The target is the tail assembly chaperone E/41/14-like protein from Actinomycetes.

Target sequence (possibly a single domain): MLTLKITGDNGFDDEVTAKPRHVLLFERVSGIPFSQLEDGISMANLYQLGHLVMKMTHPDVTPMKLSEFEETFDVLPVGGEQEPDPGHAGA

Starting nanobody, numbered sequentially rather than by an antibody scheme: EVQLVESGGGLVQPGGSLTLSCAASGFTFSKRIMAWYRQAPGKKRELVAFINTGGFKAYMDSVKGRFTISRDNAKNSVYLQMNSLRAEDTAVYYCAAKLINERAWSWGQGTLVTVSS

Backbone model:
């Protein structure tokens, strides 16, 4: 699962998790299979996913329009990918 | 003391390739989100790509498919492979780092990339 750090101009500052049901809705709305993003997601798709998750989890603080969300919120992906092997890094 | 040092910028023809490097010191590199920003003259600094601590990558739309960000935690370095360069990619490229809970990025000095025929 992908966790997003979302911060808004309105003072929202929390982590939200894109659960499988959110990813399914993203695929249906965007027309893009999430698996096509294996080499990295575009910023537009990252914000679209973040907006969709925020509308479902925090509707009271989330702009209905994607363009307004993009102008007033920052979205950063945090964790959820496979980490580097710590034993190979020689720590 | 946090230090970020970019290298690899230069003059290149359209369609060419460059690899930018950023060497980091003075902090725990593996716990930072790393990013590349760029700024063309007269324009706002814009996020080009970032990579989180687990290796998840995101790109601005105009560079996705052409640019690849990567990190090497053993060398405290982040890279930007830039292929199929275009004139609009001309900018000063900045390496940036932050902890997830920090509000502000730490910045390098920048490296100039010029794409011109």
């Amino acid at each position: 699962m992908l966790t997003l750090k979302i911060t808004g101009d309105n003072g929202f500052d929390d982590e939200v998790t894109a659960k499988p049901r959110h990813v399914l809705l993203f695929e249906r709305v965007s027309g893009i299979p999430f698996s096509q993003l294996e080499d990295g997601i575009s910023m537009a798709n990252l914000y679209q996913l973040g907006h969709l998750v925020m509308k479902m989890t925090h509707p009271d603080v989330t702009p209905m329009k994607l363009s307004e969300f993009e102008e007033t919120f920052d979205v950063l992906p945090v964790g959820g990918e496979q980490e580097p092997d710590p034993g190979h890094a020689g720590a | 003391e946090v230090q970020l040092v970019e290298s690899g910028g230069g003059l290149v023809q359209p369609g060419g390739s460059l690899t930018l490097s950023c060497a980091a010191s003075g902090f725990t590199f593996s716990k930072r989100i790393m990013a590349w920003y760029r700024q063309a003259p007269g324009k706002k600094r814009e996020l080009v790509a970032f990579i989180n601590t687990g290796g998840f990558k995101a790109y601005m739309d105009s560079v996705k498919g052409r640019f690849t960000i990567s990190r090497d935690n053993a060398k405290n370095s982040v890279y930007l492979q830039m292929n199929s360069l275009r004139a609009e990619d001309t900018a000063v490229y900045y390496c940036a780092a932050k902890l997830i809970n920090e509000r502000a990025w730490s910045w390098g000095q920048g490296t100039l990339v010029t794409v011109s025929s």

All structures and effects on binding described here are computed predictions, not measurements.

## Round 1

Lys31Arg with Ala104Asp is predicted to leave the binder holding the target about as tightly as the starting design, which remains the reference. In CDR1, Lys31 has no steady target contact, and the arginine only grazes target Glu83. Position 104 in CDR3 has no steady contact with either side chain. Binder Ala58 loses its packing against target Met43, at no evident net cost.

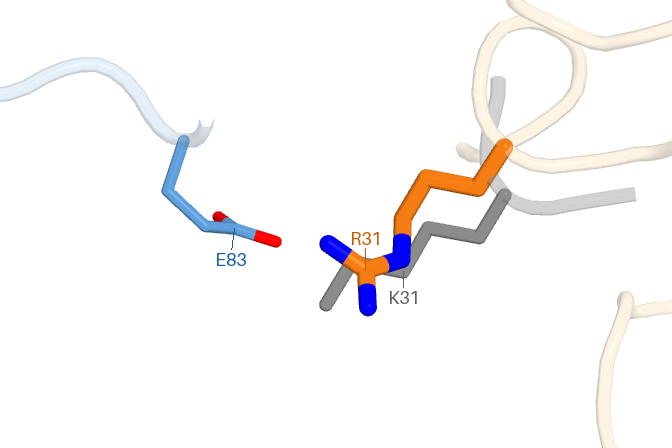
Lys31Arg and target Glu83, with the old side chain in gray, the new one in orange and the target residue in blue. Each close-up shows one of several predicted models, with close polar atoms joined by dashes; a bond that most other predictions lack is treated as absent in the text.

## Round 2

The reading on Phe56Leu with Tyr59Leu is a predicted loss in affinity, and neither is kept. Both sites lie in CDR2, where Phe56 packs against target Leu2, Ile41 and Pro77, and Tyr59 forms backbone hydrogen bonds with target Ile41 and Met43. The variant cannot be placed reliably on the target. Leucine may cover these surfaces less well than an aromatic ring, but the two effects cannot be separated.

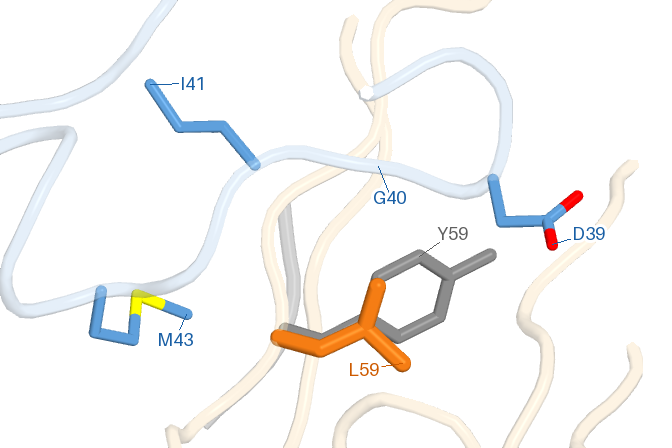
Tyr59Leu with target Asp39, Gly40, Ile41 and Met43.

## Round 3

For Ile33Leu with Leu99Asp, the computed effect is favorable for binding, and the variant becomes the reference. Residue 33 in CDR1 rests against target Val78 before and after, while residue 99 in CDR3 makes no lasting contact in either form. Binder Asn52 gains packing against target Val78, and binder Ala58 loses it against target Met43. Leucine's different branching may improve the fit along the target strand, although the aspartate could also contribute indirectly.

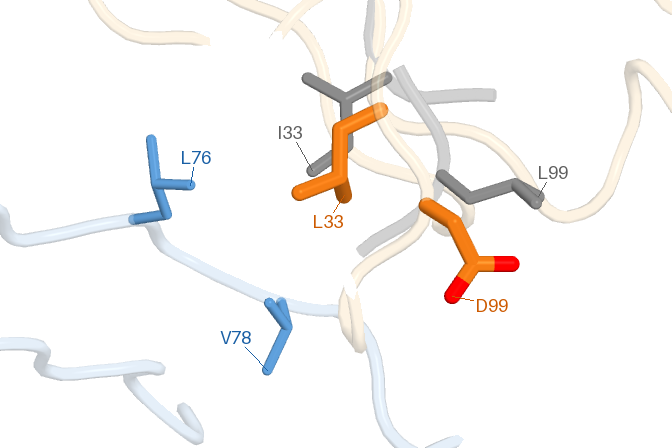
Ile33Leu and Leu99Asp with target Leu76 and Val78.

## Round 4

When Phe50Ala is introduced into the reference, predicted binding is improved, and the substitution is carried forward. The CDR2 phenylalanine lies against target Leu76 and Pro77, whereas alanine only brushes Pro77, and the binder shifts on the target. Removing a contacting ring usually costs hydrophobic packing. Here its bulk may have kept neighboring binder residues from settling into a better arrangement.

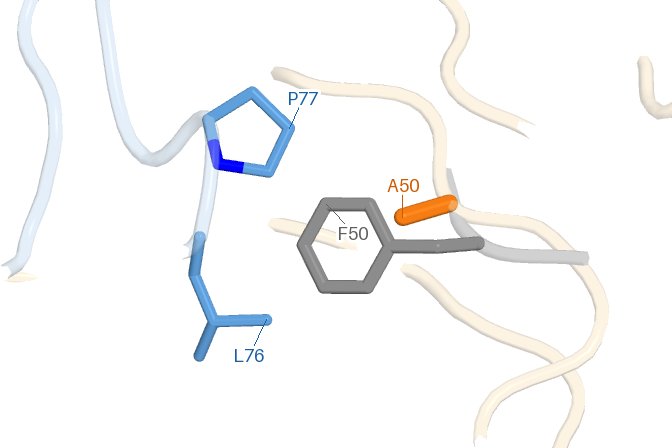
Phe50Ala with target Leu76 and Pro77.

## Round 5

Phe56His is expected to leave the binder holding the target far less tightly, so Phe56 stays. In the shifted reference, this ring sits against target Leu2, Phe34, Ile41 and Pro77, an entirely nonpolar group. The histidine variant yields no dependable binding geometry. Its ring is smaller and more polar, which suggests that this patch needs hydrophobic bulk and that aromatic character alone is insufficient.

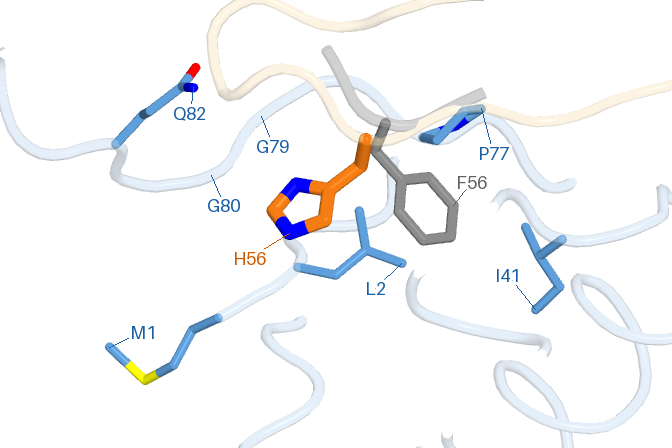
Phe56His with target Met1, Leu2, Ile41, Pro77, Gly79, Gly80 and Gln82.

## Round 6

Asn52Ser with Phe56Ser reads as a large loss in predicted affinity, and the reference stands. In CDR2, Asn52 packs against target Gly79 and hydrogen bonds to its backbone; Ser52 lacks that bond and meets target Val78 instead. Ser56 trades the ring's hydrophobic packing for glancing contact with target Pro77, Val78 and Gln82. Contacts gained elsewhere, including a hydrogen bond from binder Lys64 to the backbone of target Gly40, apparently cannot compensate for shortening both side chains.

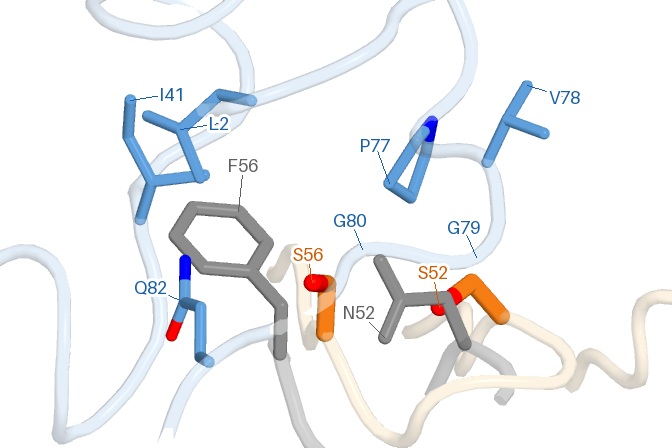
Phe56Ser and Asn52Ser with target Leu2, Ile41, Pro77 to Gly80, and Gln82.

## Round 7

For Ile100Val with Trp105Tyr, the modelled effect is neutral for binding, and neither CDR3 substitution is retained. Valine preserves the isoleucine's packing against target Val78. Tyrosine only skims target Leu76, which the tryptophan contacts more fully. These positions seem to tolerate somewhat smaller side chains of similar chemistry.

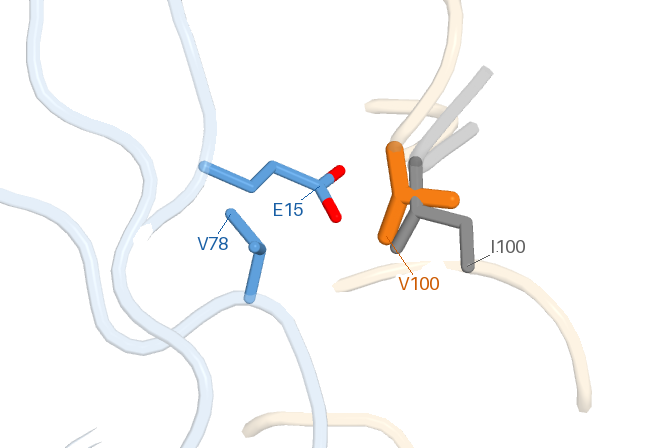
Ile100Val with target Glu15 and Val78.

## Round 8

When Gly54Ala and Tyr59Phe are introduced, predicted binding is essentially unchanged, and the reference is kept. Residue 54 in CDR2 has no stable target contact as either glycine or alanine. Phe59 reproduces the tyrosine's packing against target Gly40 and its backbone hydrogen bonds with target Ile41 and Met43. The hydroxyl group therefore appears dispensable as long as the ring remains.

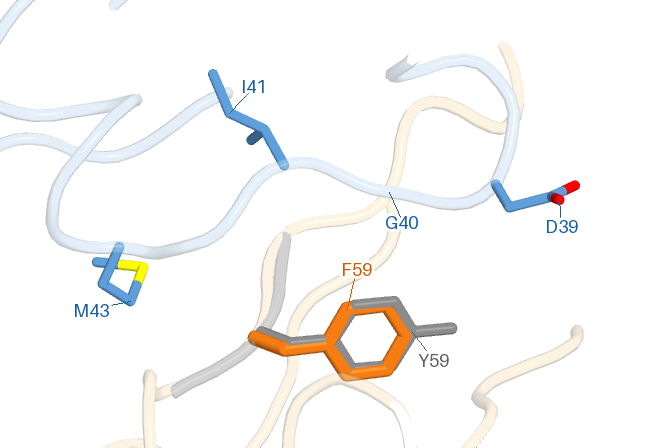
Tyr59Phe with target Asp39, Gly40, Ile41 and Met43.

## Round 9

In the case of Ala58Tyr, predicted binding suffers greatly, and the alanine is retained. This CDR2 methyl group lies within light contact of target Ile41, Met43, Leu46 and Pro77. With tyrosine, no reliable complex emerges. Although the nonpolar surroundings might seem to invite a larger residue, the space is probably too tight for a ring, especially beside the backbone pairing made by binder Tyr59.

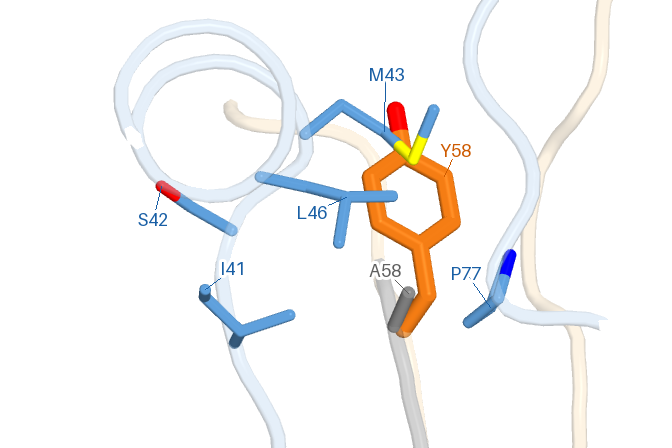
Ala58Tyr laid onto the earlier design's pose, with target Ile41, Ser42, Met43, Leu46 and Pro77.

## Round 10

Thr53Ser is predicted to leave the binder holding the target more tightly, and it joins the reference. The CDR2 threonine makes marginal contact with target Gly80, and serine makes similarly light contact with target Gly79 and Gly80. So small a difference does not explain the gain. Losing the methyl branch while keeping the hydroxyl may let the loop lie more easily beside these glycines.

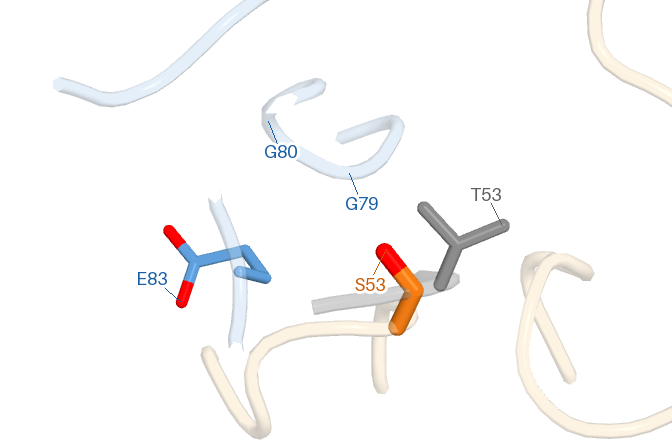
Thr53Ser with target Gly79, Gly80 and Glu83.

## Round 11

The reading on Leu33Gln is a large predicted loss in affinity, and the substitution is discarded. Binder Leu33 now spans target Leu76, Pro77 and Val78, whereas the glutamine variant has no trustworthy placement. Glutamine is of broadly similar size, but its amide would probably shed water against this hydrophobic stretch without finding adequate hydrogen bonds in return.

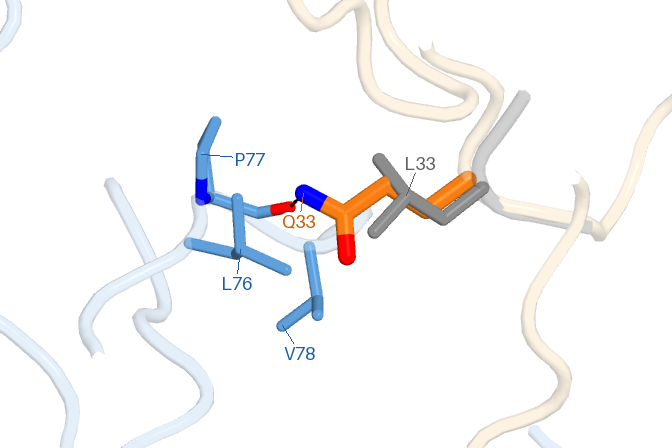
Leu33Gln with target Leu76, Pro77 and Val78.

## Round 12

For Gly55Asn with Glu102Pro, the computed effect is favorable for binding, and both are carried forward. Neither original residue contacts the target steadily. Asn55 in CDR2 just reaches target Gln82, while Pro102 in CDR3 still has no regular partner. Binder Arg103 comes close to target Lys5, a pairing of like charges that would not ordinarily help. The contacts leave the improvement unexplained; proline may stiffen CDR3, but neither substitution is tested alone.

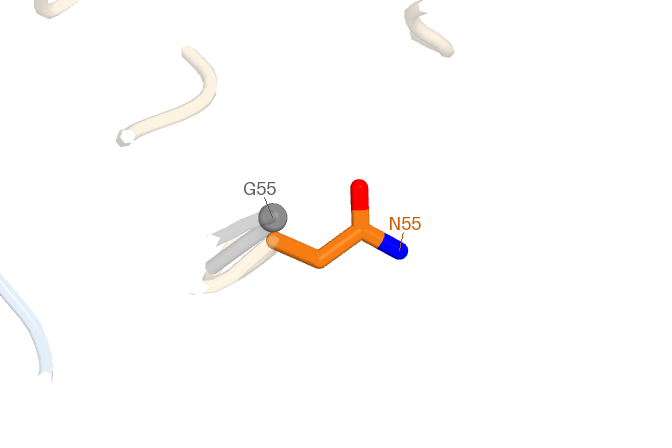
Gly55Asn, with no target residue close enough to be drawn.

## Round 13

When Asn52Gln is introduced into the reference, modelled binding is greatly weakened, so Asn52 stays. The asparagine now hydrogen bonds to the backbone of target Pro77 and packs against target Gly79. Glutamine offers the same amide one methylene farther out, yet the variant finds no convincing position on the target. Side-chain length probably matters because a backbone partner leaves little freedom to adjust the bond.

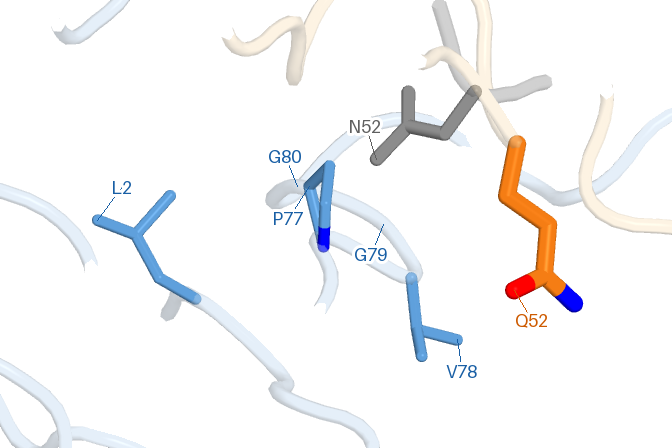
Asn52Gln with target Leu2 and Pro77 to Gly80.

## Round 14

With Tyr59Lys, predicted binding suffers severely, and the reference is unchanged. Lysine keeps the backbone hydrogen bonds with target Ile41 and Met43, and adds both a salt bridge to target Asp39 and a hydrogen bond to its backbone. However, the ring's packing against target Gly40 disappears, as does that of binder Lys64 against target Ile41. The new polar contacts must compete with water and are plausibly worth less than the packing they replace.

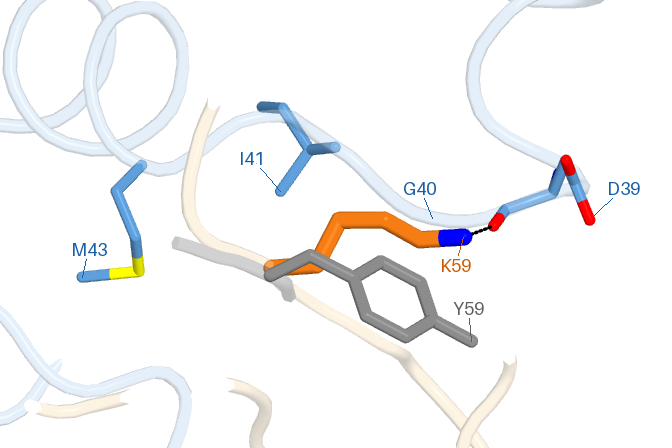
Tyr59Lys with target Asp39, Gly40, Ile41 and Met43.

## Round 15

Leu33Ile is expected to leave the binder holding the target far less tightly, and leucine is retained. Leu33 covers target Leu76, Pro77 and Val78, whereas the reverted variant cannot be positioned with confidence. Isoleucine does pack against target Val78 in the starting design, so its effect appears to depend on context. After the intervening substitutions and the shift accompanying Phe50Ala, a side chain branched next to the backbone may no longer fit.

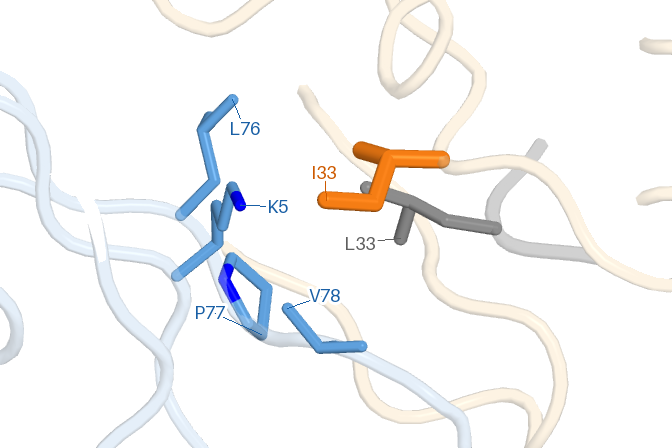
Leu33Ile with target Lys5, Leu76, Pro77 and Val78.

## Round 16

Tyr59His reads as a loss in predicted affinity and is not adopted. Histidine maintains the backbone hydrogen bonds with target Ile41 and Met43 but gives up the packing against target Gly40. Lysine also loses that contact, while the tolerated phenylalanine keeps it. Together, these variants suggest that a six-membered aromatic ring over the glycine adds something that backbone pairing alone cannot supply.

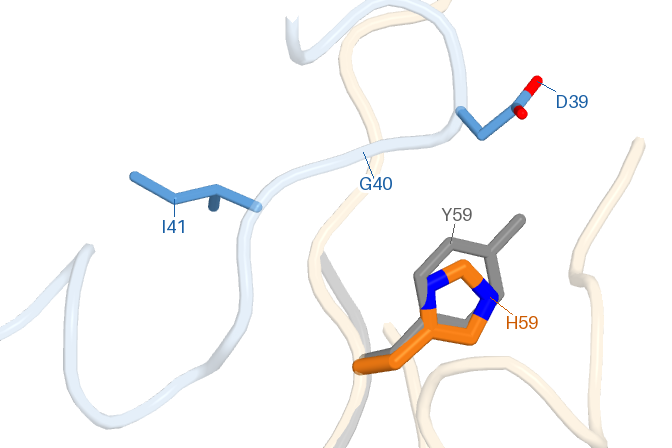
Tyr59His with target Asp39, Gly40 and Ile41.

## Round 17

For Gly54Pro with Arg103His, the computed effect is strongly unfavorable for binding, and neither is kept. In the reference, Gly54 lightly touches target Gly80 and Gln82, and Arg103 in CDR3 forms a salt bridge with target Asp13 while lying near target Lys5. The variant gives no reliable bound arrangement. Proline may distort the CDR2 turn, and the shorter, mostly neutral histidine would probably lose the salt bridge; either or both could be responsible.

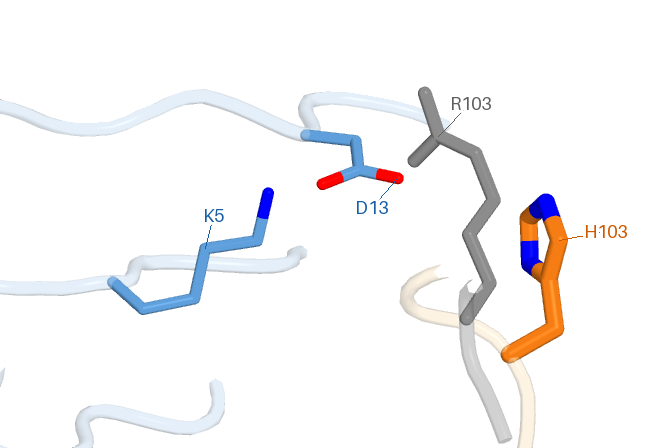
Arg103His with target Lys5 and Asp13.

## Final design and target preferences

The best design is the reference established in round 12, carrying Ile33Leu, Phe50Ala, Thr53Ser, Gly55Asn, Leu99Asp and Glu102Pro. It is predicted to bind far better than the starting nanobody, with a confidently modelled interface.

Final sequence: EVQLVESGGGLVQPGGSLTLSCAASGFTFSKRLMAWYRQAPGKKRELVAAINSGNFKAYMDSVKGRFTISRDNAKNSVYLQMNSLRAEDTAVYYCAAKDINPRAWSWGQGTLVTVSS

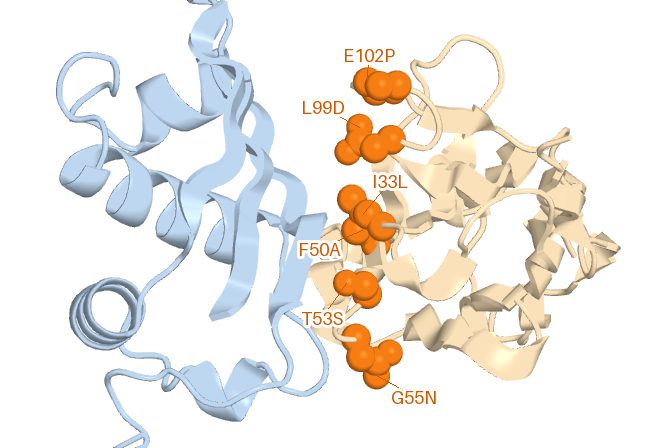
The whole final complex, with the target in pale blue, the binder in pale orange and side chains that differ from the start as orange spheres.

The predictions favor a binder that covers the target strand from Leu76 to Gly79 while pairing with the target backbone at Ile41 and Met43. Along the strand, they favor leucine at binder position 33 and the short amide of Asn52, with further packing from binder Lys98 and Trp105. Binder Lys57 and Tyr59 supply the backbone pairing, supported nearby by binder Leu47, Asp61 and Lys64. Between these regions, binder Phe56 provides a hydrophobic ring for target Leu2, Phe34, Ile41 and Pro77. Binder Arg103 adds a salt bridge to target Asp13, although its separate value is untested.

On the binder, the predictions also favor tyrosine or phenylalanine at 59 and small side chains at 50, 53 and 58. They disfavor glutamine or, in the final context, isoleucine at 33, a longer amide at 52, smaller or more polar residues at 56, a bulky ring at 58, and trading the ring at 59 for a charge, even one that forms a salt bridge.